# Shaping an antibody interface against Killer protein

The target was the bacterial Killer protein: MIKSLKHKGLEEFFNSGSTRGIQAAHANKLRMQLAALDTATVIEDMNIPGYRLHPLKGDRKGLWSITVNGNWRVTFEFTDGNVYIVNYEDYH

The starting antibody Fv, numbered sequentially along each chain, was: VH: QITLKESGPTLVKPTQTLTLTCTFSGFSASDLSFLISWIRQPPGKALEWLALIMRSTPNINNPSLKSRLTVTKDTSKNQVVLTMTNMDPVDTATYYCARTEANIGFTYWGQGTLVTVSS VL: DIQMTQSPSSLSTSVGDRVTITCRASQGIDDFLAWYQQKPGKAPKLLIYEASSLYSGVASRFSGSGSGTDFTFTISSLQPEDVATYFCQQRDNFPFTFGQGTKLEIK

The two are predicted to dock like this:
């Protein structure tokens, strides 16, 4: 289950469906990605085609990343079936 | 040895509901890597992906089929079931189930079953 | 949805010739593209994944290249058993979509 989100616009989208704080073009994929995160019981459940699931390294060790579109990512911590500090980031 | 086989009716009348069963072996619906897709191909036309069935996360359906498409699985029977309501002649196609590997593709396919929709 | 456009739609050439088929995506898909071979009356067979990686058990005369929107599939020396229809498929975003196919025949 998703227990916390870092990104305020993504949190609003998760809680209410409002797209004000995210790119509207990402809404359908983000909805599917958040639904998967909310139901996953092990990290391998997030190994979905096109998501490019991978662990982050260095200063971001302990976080996972999935691809939204282009350079945009959702990052999160996964512990015992729960998801924390979900963020929505533009990577360049 | 990984195998998949589609079964169900080959002739359906317009407006009827189609139910197809994919029976698979050599892997389990409880495997952490479990992914199966339904894919169809109208005669002489491109393949169309229909749905992805996953171990525990919500299935993903092609939005072009709207609410007509439902997919379910029975882990104890090694089966995945496709249900499609309100069939129309444009739905005439060969229907495949395929093992999906997340970073590779559709690696093993059933032989396919042709479903003809006509009155 | 991401549209996949193949070229040419059909091709007739000789045994031993080099065959080139192209596939264009309507938006960037990085390298998340696969190529399939389909013979009449049979299910598709995966040949190439991640644009350029040869799938297990596939002959080395098959290759793929490209990233982003433009992709190429090559048969270095056409064999009689290569008569088939070839499809590209993007795996970057749902719904997954296929090219319309290229029908390859021998003269």
């Amino acid at each position: 289950m998703i227990k916390s989100l870092k990104h305020k616009g993504l949190e609003e989208f998760f809680n209410s469906g409002s797209t004000r704080g995210i790119q509207a073009a990402h809404a359908n994929k983000l909805r599917m990605q958040l639904a998967a995160l909310d139901t996953a019981t092990v990290i391998e459940d997030m190994n979905i085609p096109g998501y490019r699931l991978h662990p982050l390294k260095g200063d971001r060790k302990g976080l996972w990343s999935i691809t939204v579109n282009g350079n945009w990512r959702v990052t999160f911590e996964f512990t015992d079936g729960n998801v924390y500090i979900v963020n929505y980031e533009d990577y360049h | 040895q990984i195998t998949l086989k589609e079964s169900g009716p080959t002739l359906v009348k317009p407006t009827q509901t189609l139910t197809l069963t994919c029976t698979f072996s050599g892997f389990s619906a409880s495997d952490l890597s479990f992914l199966i897709s339904w894919i169809r191909q109208p005669p002489g036309k491109a393949l169309e992906w229909l749905a992805l069935i996953m171990r525990s996360t919500p299935n993903i359906n092609n939005p072009s089929l709207k609410s007509r498409l439902t997919v379910t699985k029975d882990t104890s029977k090694n089966q995945v079931v496709l249900t499609m309501t309100n069939m129309d002649p444009v739905d005439t196609a060969t229907y495949y189930c395929a093992r999906t590997e997340a970073n590779i593709g559709f690696t093993y396919w059933g032989q396919g079953t042709l479903v003809t929709v006509s009155s | 949805d991401i549209q996949m456009t193949q070229s040419p739609s059909s091709l007739s050439t000789s045994v031993g010739d080099r065959v080139t088929i192209t596939c264009r995506a309507s938006q960037g898909i990085d390298d998340f593209l696969a190529w399939y071979q389909q013979k009449p009356g049979k299910a598709p067979k995966l040949l190439i994944y991640e644009a350029s990686s040869l799938y297990s058990g596939v002959a080395s005369r098959f290759s793929g290249s490209g990233s982003g929107t433009d992709f190429t599939f090559t048969i270095s020396s056409l064999q009689p058993e290569d008569v088939a229809t070839y499809f590209c498929q993007q795996r970057d975003n749902f719904p997954f979509t296929f090219g319309q196919g290229t029908k390859l025949e021998i003269k």

All structures and effects on binding described here came from computation, and none was measured in an experiment.

## The VH loops and the target surface from A36 to P49

The first candidate carried VH T57L, in CDR-H2, and ranked higher than the start. Threonine had rested against target A36 and A40, whereas leucine lay against A36, T39 and D45, so its longer nonpolar side chain probably covered this surface better. Elsewhere, VL E50 gained a salt bridge to target R52, VH R55 lost its hydrogen bond to target T41, and VH P58 loosened its contact. This design became the parent, the basis for further replacements.

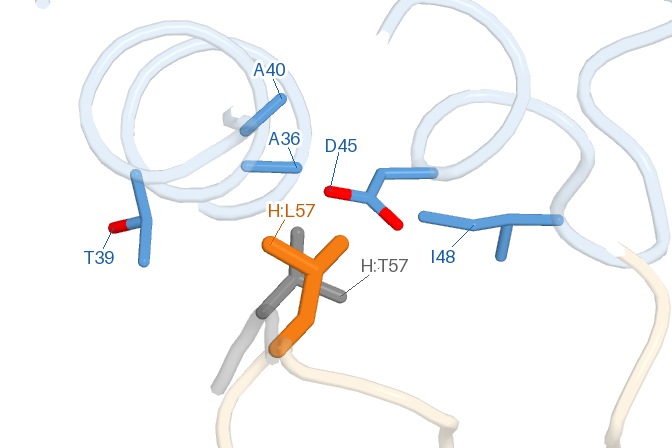
VH T57L is shown with target A36, T39, A40, D45 and I48, with the old side chain gray, the new one orange and target residues blue. The close-ups each come from a single predicted structure, whose polar contacts are dashed; the description keeps to bonds found in a majority of the models.

VH A102Q, in CDR-H3, ranked lower than the parent and was dropped. Alanine had nestled against target N47, I48 and P49, but glutamine reached only N47. A longer side chain can make less contact, and this site seemed to suit a small one.

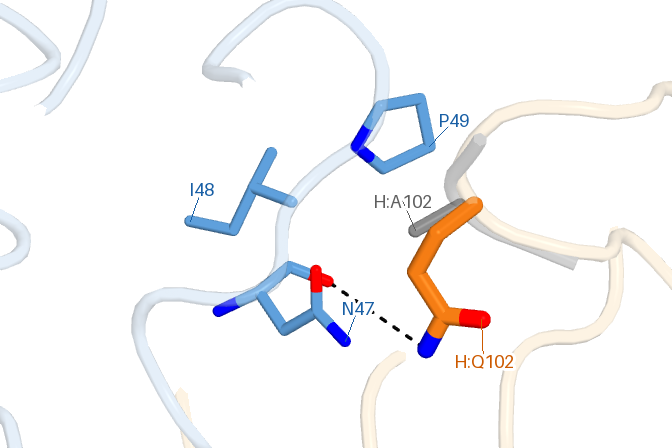
VH A102Q is shown beside target N47, I48 and P49.

With VH S56L/P58N/T100S, predicted binding was far weaker. VH S56 had donated a hydrogen bond to target D45, which leucine could not do, and it leaned on target T41 instead. VH N58 lacked proline's faint contact with target T39, while VH position 100 only grazed target P49 either way. VH A102 also lost target I48 and P49. The missing hydrogen bond was a plausible cause, though no replacement was isolated, and none was kept.

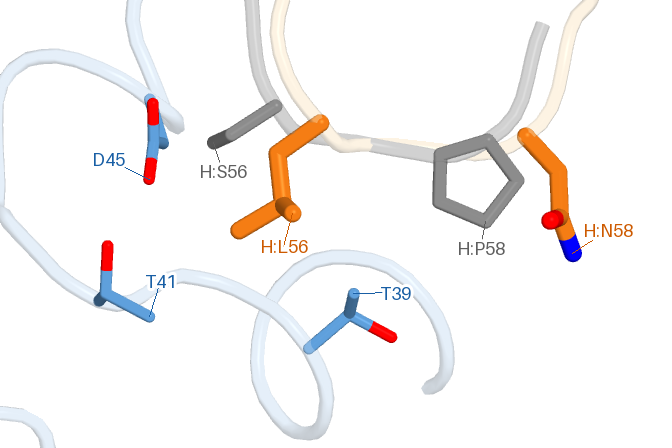
VH S56L and P58N appear with target T39, T41 and D45.

Combining VH S56M/L57P with VL F96Y was predicted to be severely damaging, and the parent stayed. VH M56 merely brushed target T41 and D45, without serine's hydrogen bond, and VH P57 retained only a trace of leucine's contact, at target T39. In CDR-L3, tyrosine stayed against target P49 and added a hydrogen bond to its backbone. The CDR-H2 losses probably outweighed any benefit from that bond.

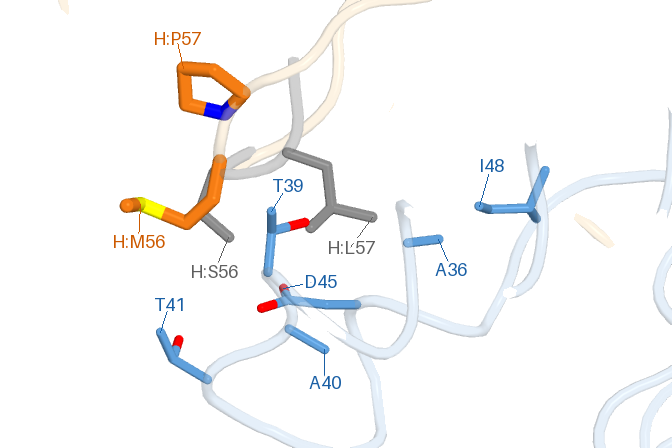
VH S56M and L57P are drawn with target A36, T39, A40, T41, D45 and I48.

## Both chains along target E44 to R52

VH L35V with VL F32Q was predicted to be tolerated, but offered no gain and was not carried forward. Valine in CDR-H1 preserved leucine's contact with target P49. In CDR-L1, the phenylalanine ring had covered target G50, R52 and T67, while glutamine met only R52. That arginine also exchanged its salt bridges with VL D31 and E50 for one with VL D30, suggesting an adaptable region.

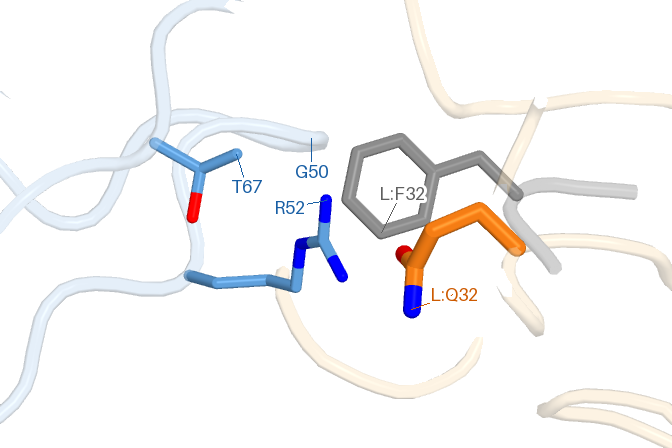
VL F32Q is shown with target G50, R52 and T67.

The candidate with VH L32P/M54F was expected to be a weaker binder and was set aside. Proline in CDR-H1 still touched target E44, as leucine had, and phenylalanine in CDR-H2 took over methionine's contact with target I48. With no partner lost, the contacts did not explain the decline.

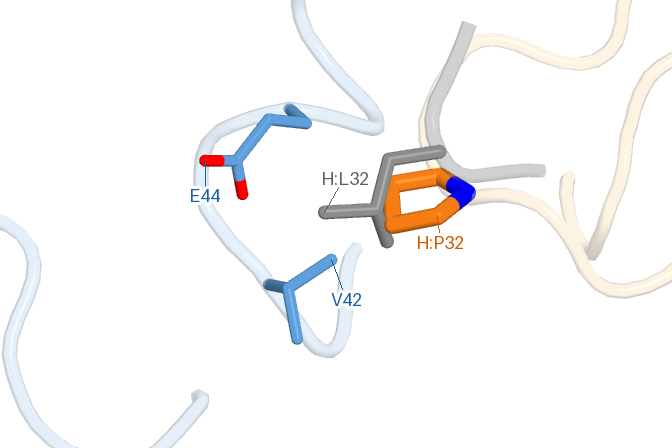
VH L32P appears beside target V42 and E44.

Pairing VH I60V with VL R91L left the ranking about the same, so the parent was retained. The smaller valine in CDR-H2 still reached target M32. In CDR-L3, arginine had only skimmed target P49 and G50, whereas the leucine backbone formed a hydrogen bond with the G50 backbone. Such a bond depends on where the loop sits and uses no side-chain atoms.

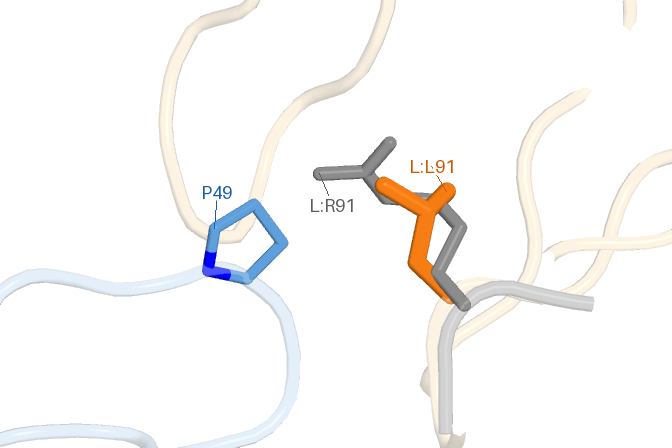
VL R91L is drawn next to target P49.

VH L32P on its own ranked lower and was discarded. Contact with target E44 again survived, so the cost may have come from proline restricting the CDR-H1 backbone. This replacement could therefore account for the decline of VH L32P/M54F, leaving the effect of M54F unresolved.

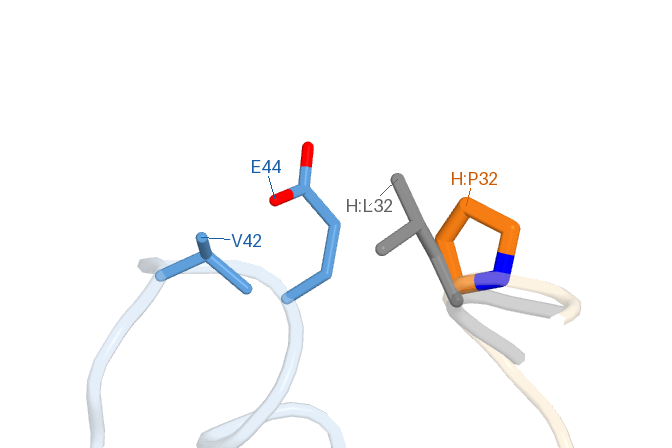
The single replacement VH L32P is shown with target V42 and E44.

VL F32M/F96E was predicted to be advantageous and became the new parent. Methionine kept the ring's contact with target R52 but gave up G50 and T67. Glutamate at VL position 96 hardly reached target P49, where phenylalanine had sat snugly. Meanwhile, VL R91 gained a backbone hydrogen bond with target G50. CDR-L3 may have settled more favorably, but that bond had appeared before without a higher ranking, so the contacts gave no full explanation.

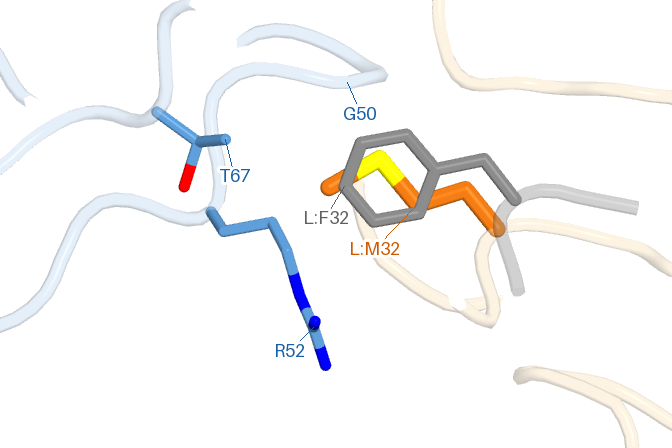
VL F32M appears with target G50, R52 and T67.

VL R91S ranked about level with this parent and was not adopted. Serine made the same backbone hydrogen bond to target G50 as arginine, suggesting that the long, charged side chain contributed little.

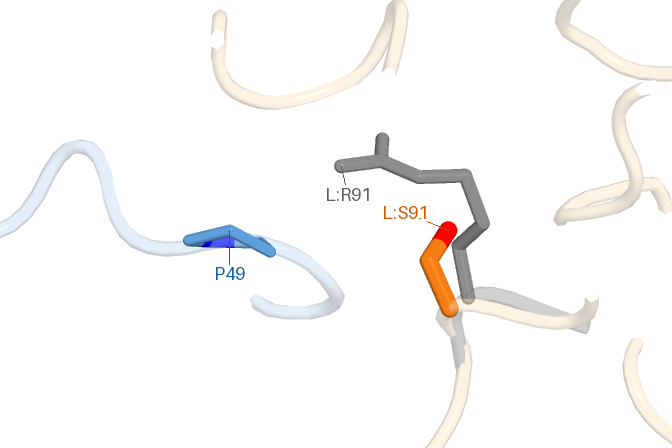
VL R91S is shown near target P49.

## CDR-H2 and CDR-L1 at target D45 and R52

Predicted binding was weaker with VH L57E, so leucine stayed. Where leucine had spanned target A36, T39 and D45, glutamate only grazed T39, and neighboring VH S56 lost its hydrogen bond to D45. Repulsion from that aspartate was a likely contributor. Together with the threonine comparison, this pointed to a preference for a sizeable nonpolar side chain.

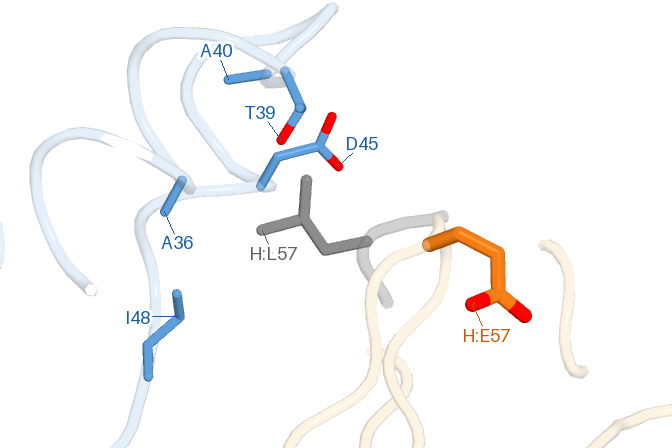
VH L57E is drawn with target A36, T39, A40, D45 and I48.

The charge reversal VL D31R was predicted to be tolerated, without displacing the parent. Aspartate's salt bridge to target R52 vanished, and arginine found no lasting partner. However, VL D30 came against R52 and VL N93 formed a hydrogen bond with target K29. Either the salt bridge was worth little or these contacts made up for it.

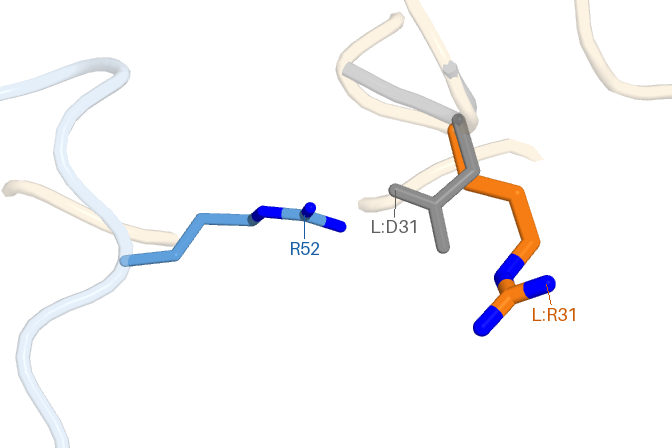
VL D31R appears alongside target R52.

Restoring the ring with VL M32F left predicted binding essentially unchanged, and the parent kept methionine. Phenylalanine regained target G50 and T67 while holding R52, but the broader contact brought no evident benefit. Since the two residues ranked alike here, the earlier gain from VL F32M/F96E most likely came from F96E.

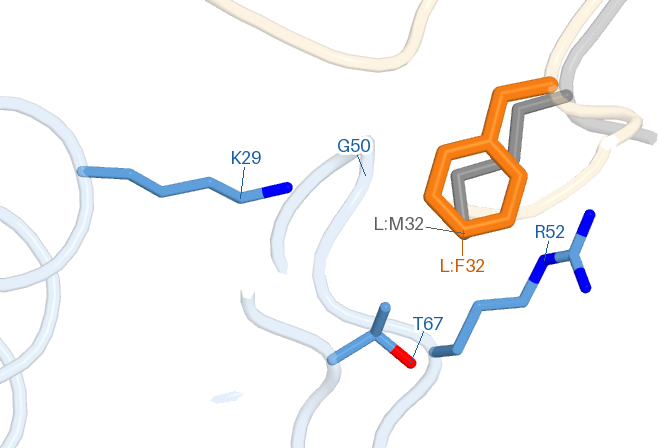
VL M32F is shown with target K29, G50, R52 and T67.

## CDR-H3 and the VL loops

The VH L32M/A102D candidate ranked far lower and was dropped. Methionine maintained the contact with target E44, but aspartate, like glutamine before it, touched target N47 and lost I48 and P49. VL F94 also lost target M32. A charged group probably fitted poorly where alanine's methyl had met nonpolar side chains, although a cost from VH L32M could not be excluded.

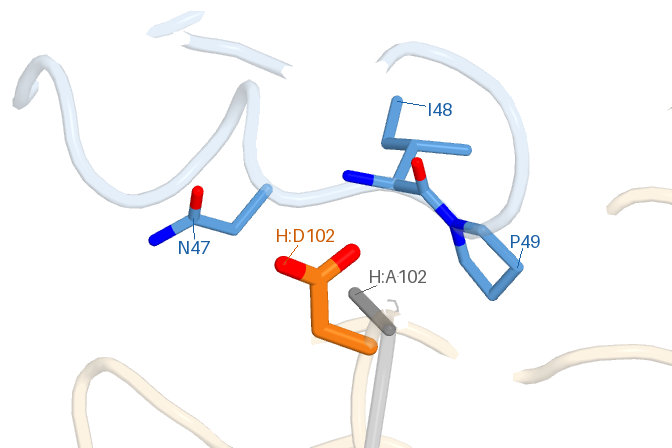
VH A102D is drawn beside target N47, I48 and P49.

VH A102Q together with VL D30H/D31Y was expected to give a much weaker binder, and the parent stood. Glutamine again lost target I48 and P49. VL D30 had lightly touched target T67 and G70, whereas histidine lay against R52 and hydrogen-bonded to the G70 backbone. VL Y31 traded aspartate's salt bridge with target R52 for packing. VH A102Q had ranked lower alone and probably contributed, but the share of the VL replacements remained unknown.

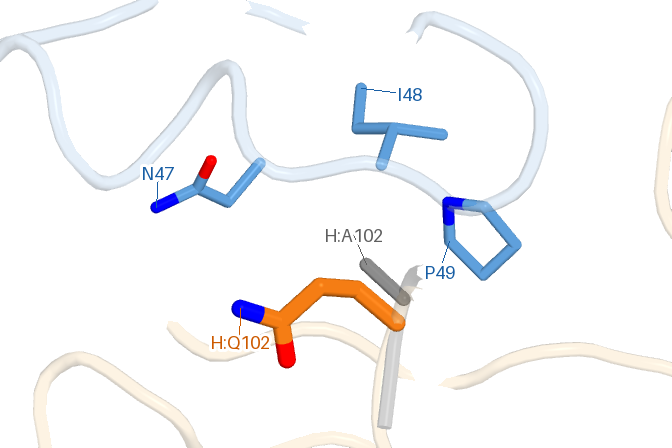
VH A102Q appears with target N47, I48 and P49.

With VL M32F/R91S/D92L, predicted binding was stronger, and all three replacements were kept. Phenylalanine added target G50 and T67 to the R52 contact, and serine preserved the backbone bond to G50. Leucine lost aspartate's salt bridge to target K29, kept the backbone hydrogen bond to it, and settled against target N69. VL D30 also gained a hydrogen bond to the backbone of target G70. Because VL M32F and R91S had each been neutral alone, D92L was the likeliest source of the gain, though a joint effect remained possible.

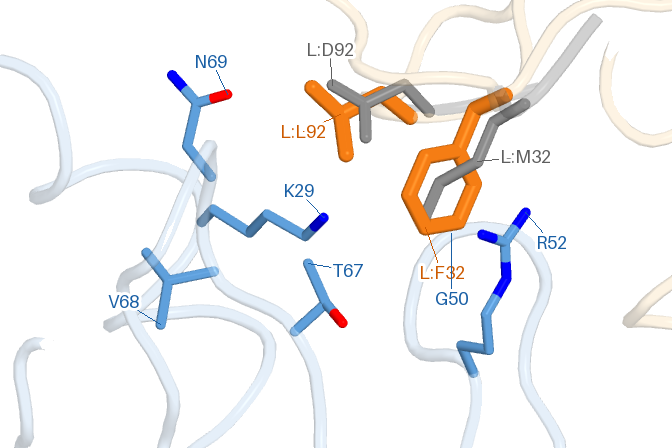
VL D92L and M32F are shown with target K29, G50, R52, T67, V68 and N69.

## The whole interface

That candidate was the best overall and ranked far higher than the start, differing from it by VH T57L and VL R91S/D92L/F96E: VH: QITLKESGPTLVKPTQTLTLTCTFSGFSASDLSFLISWIRQPPGKALEWLALIMRSLPNINNPSLKSRLTVTKDTSKNQVVLTMTNMDPVDTATYYCARTEANIGFTYWGQGTLVTVSS VL: DIQMTQSPSSLSTSVGDRVTITCRASQGIDDFLAWYQQKPGKAPKLLIYEASSLYSGVASRFSGSGSGTDFTFTISSLQPEDVATYFCQQSLNFPETFGQGTKLEIK

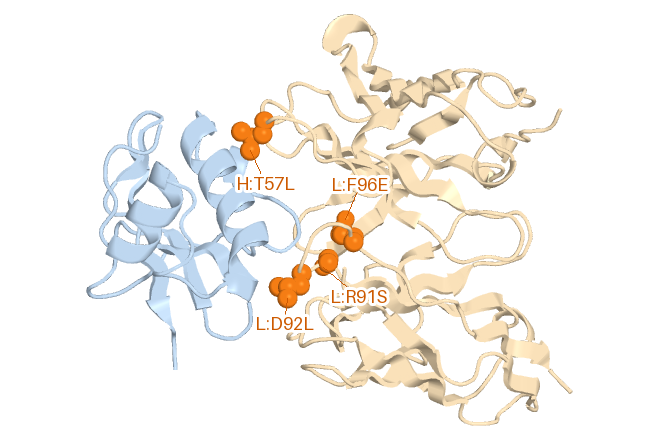
The final complex is shown with the target pale blue, the binder pale orange and the side chains that differ from the start as orange spheres.

The predictions favored a largely nonpolar center, with VH L35, L52, M54 and A102 and VL F94 around target I48 and P49, and VH I60 against target M32. At VH 102 they preferred small alanine. Near target D45, they favored leucine at VH 57 beside a hydrogen-bonding serine at VH 56, while VH R55, never varied, supplied a salt bridge.

In VL, positions 91 and 92 bonded through their backbones to target G50 and K29. The best ranking came with leucine at VL 92 and glutamate at VL 96, although the latter had no clear contact to explain its benefit. VL positions 31, 32 and 91 accepted quite different side chains.

The predictions argued against proline at VH 32, glutamate at VH 57 and larger polar or charged residues at VH 102. Less certainly, because they appeared only in combinations, bulky residues at VH 56 and proline at VH 57 were also disfavored.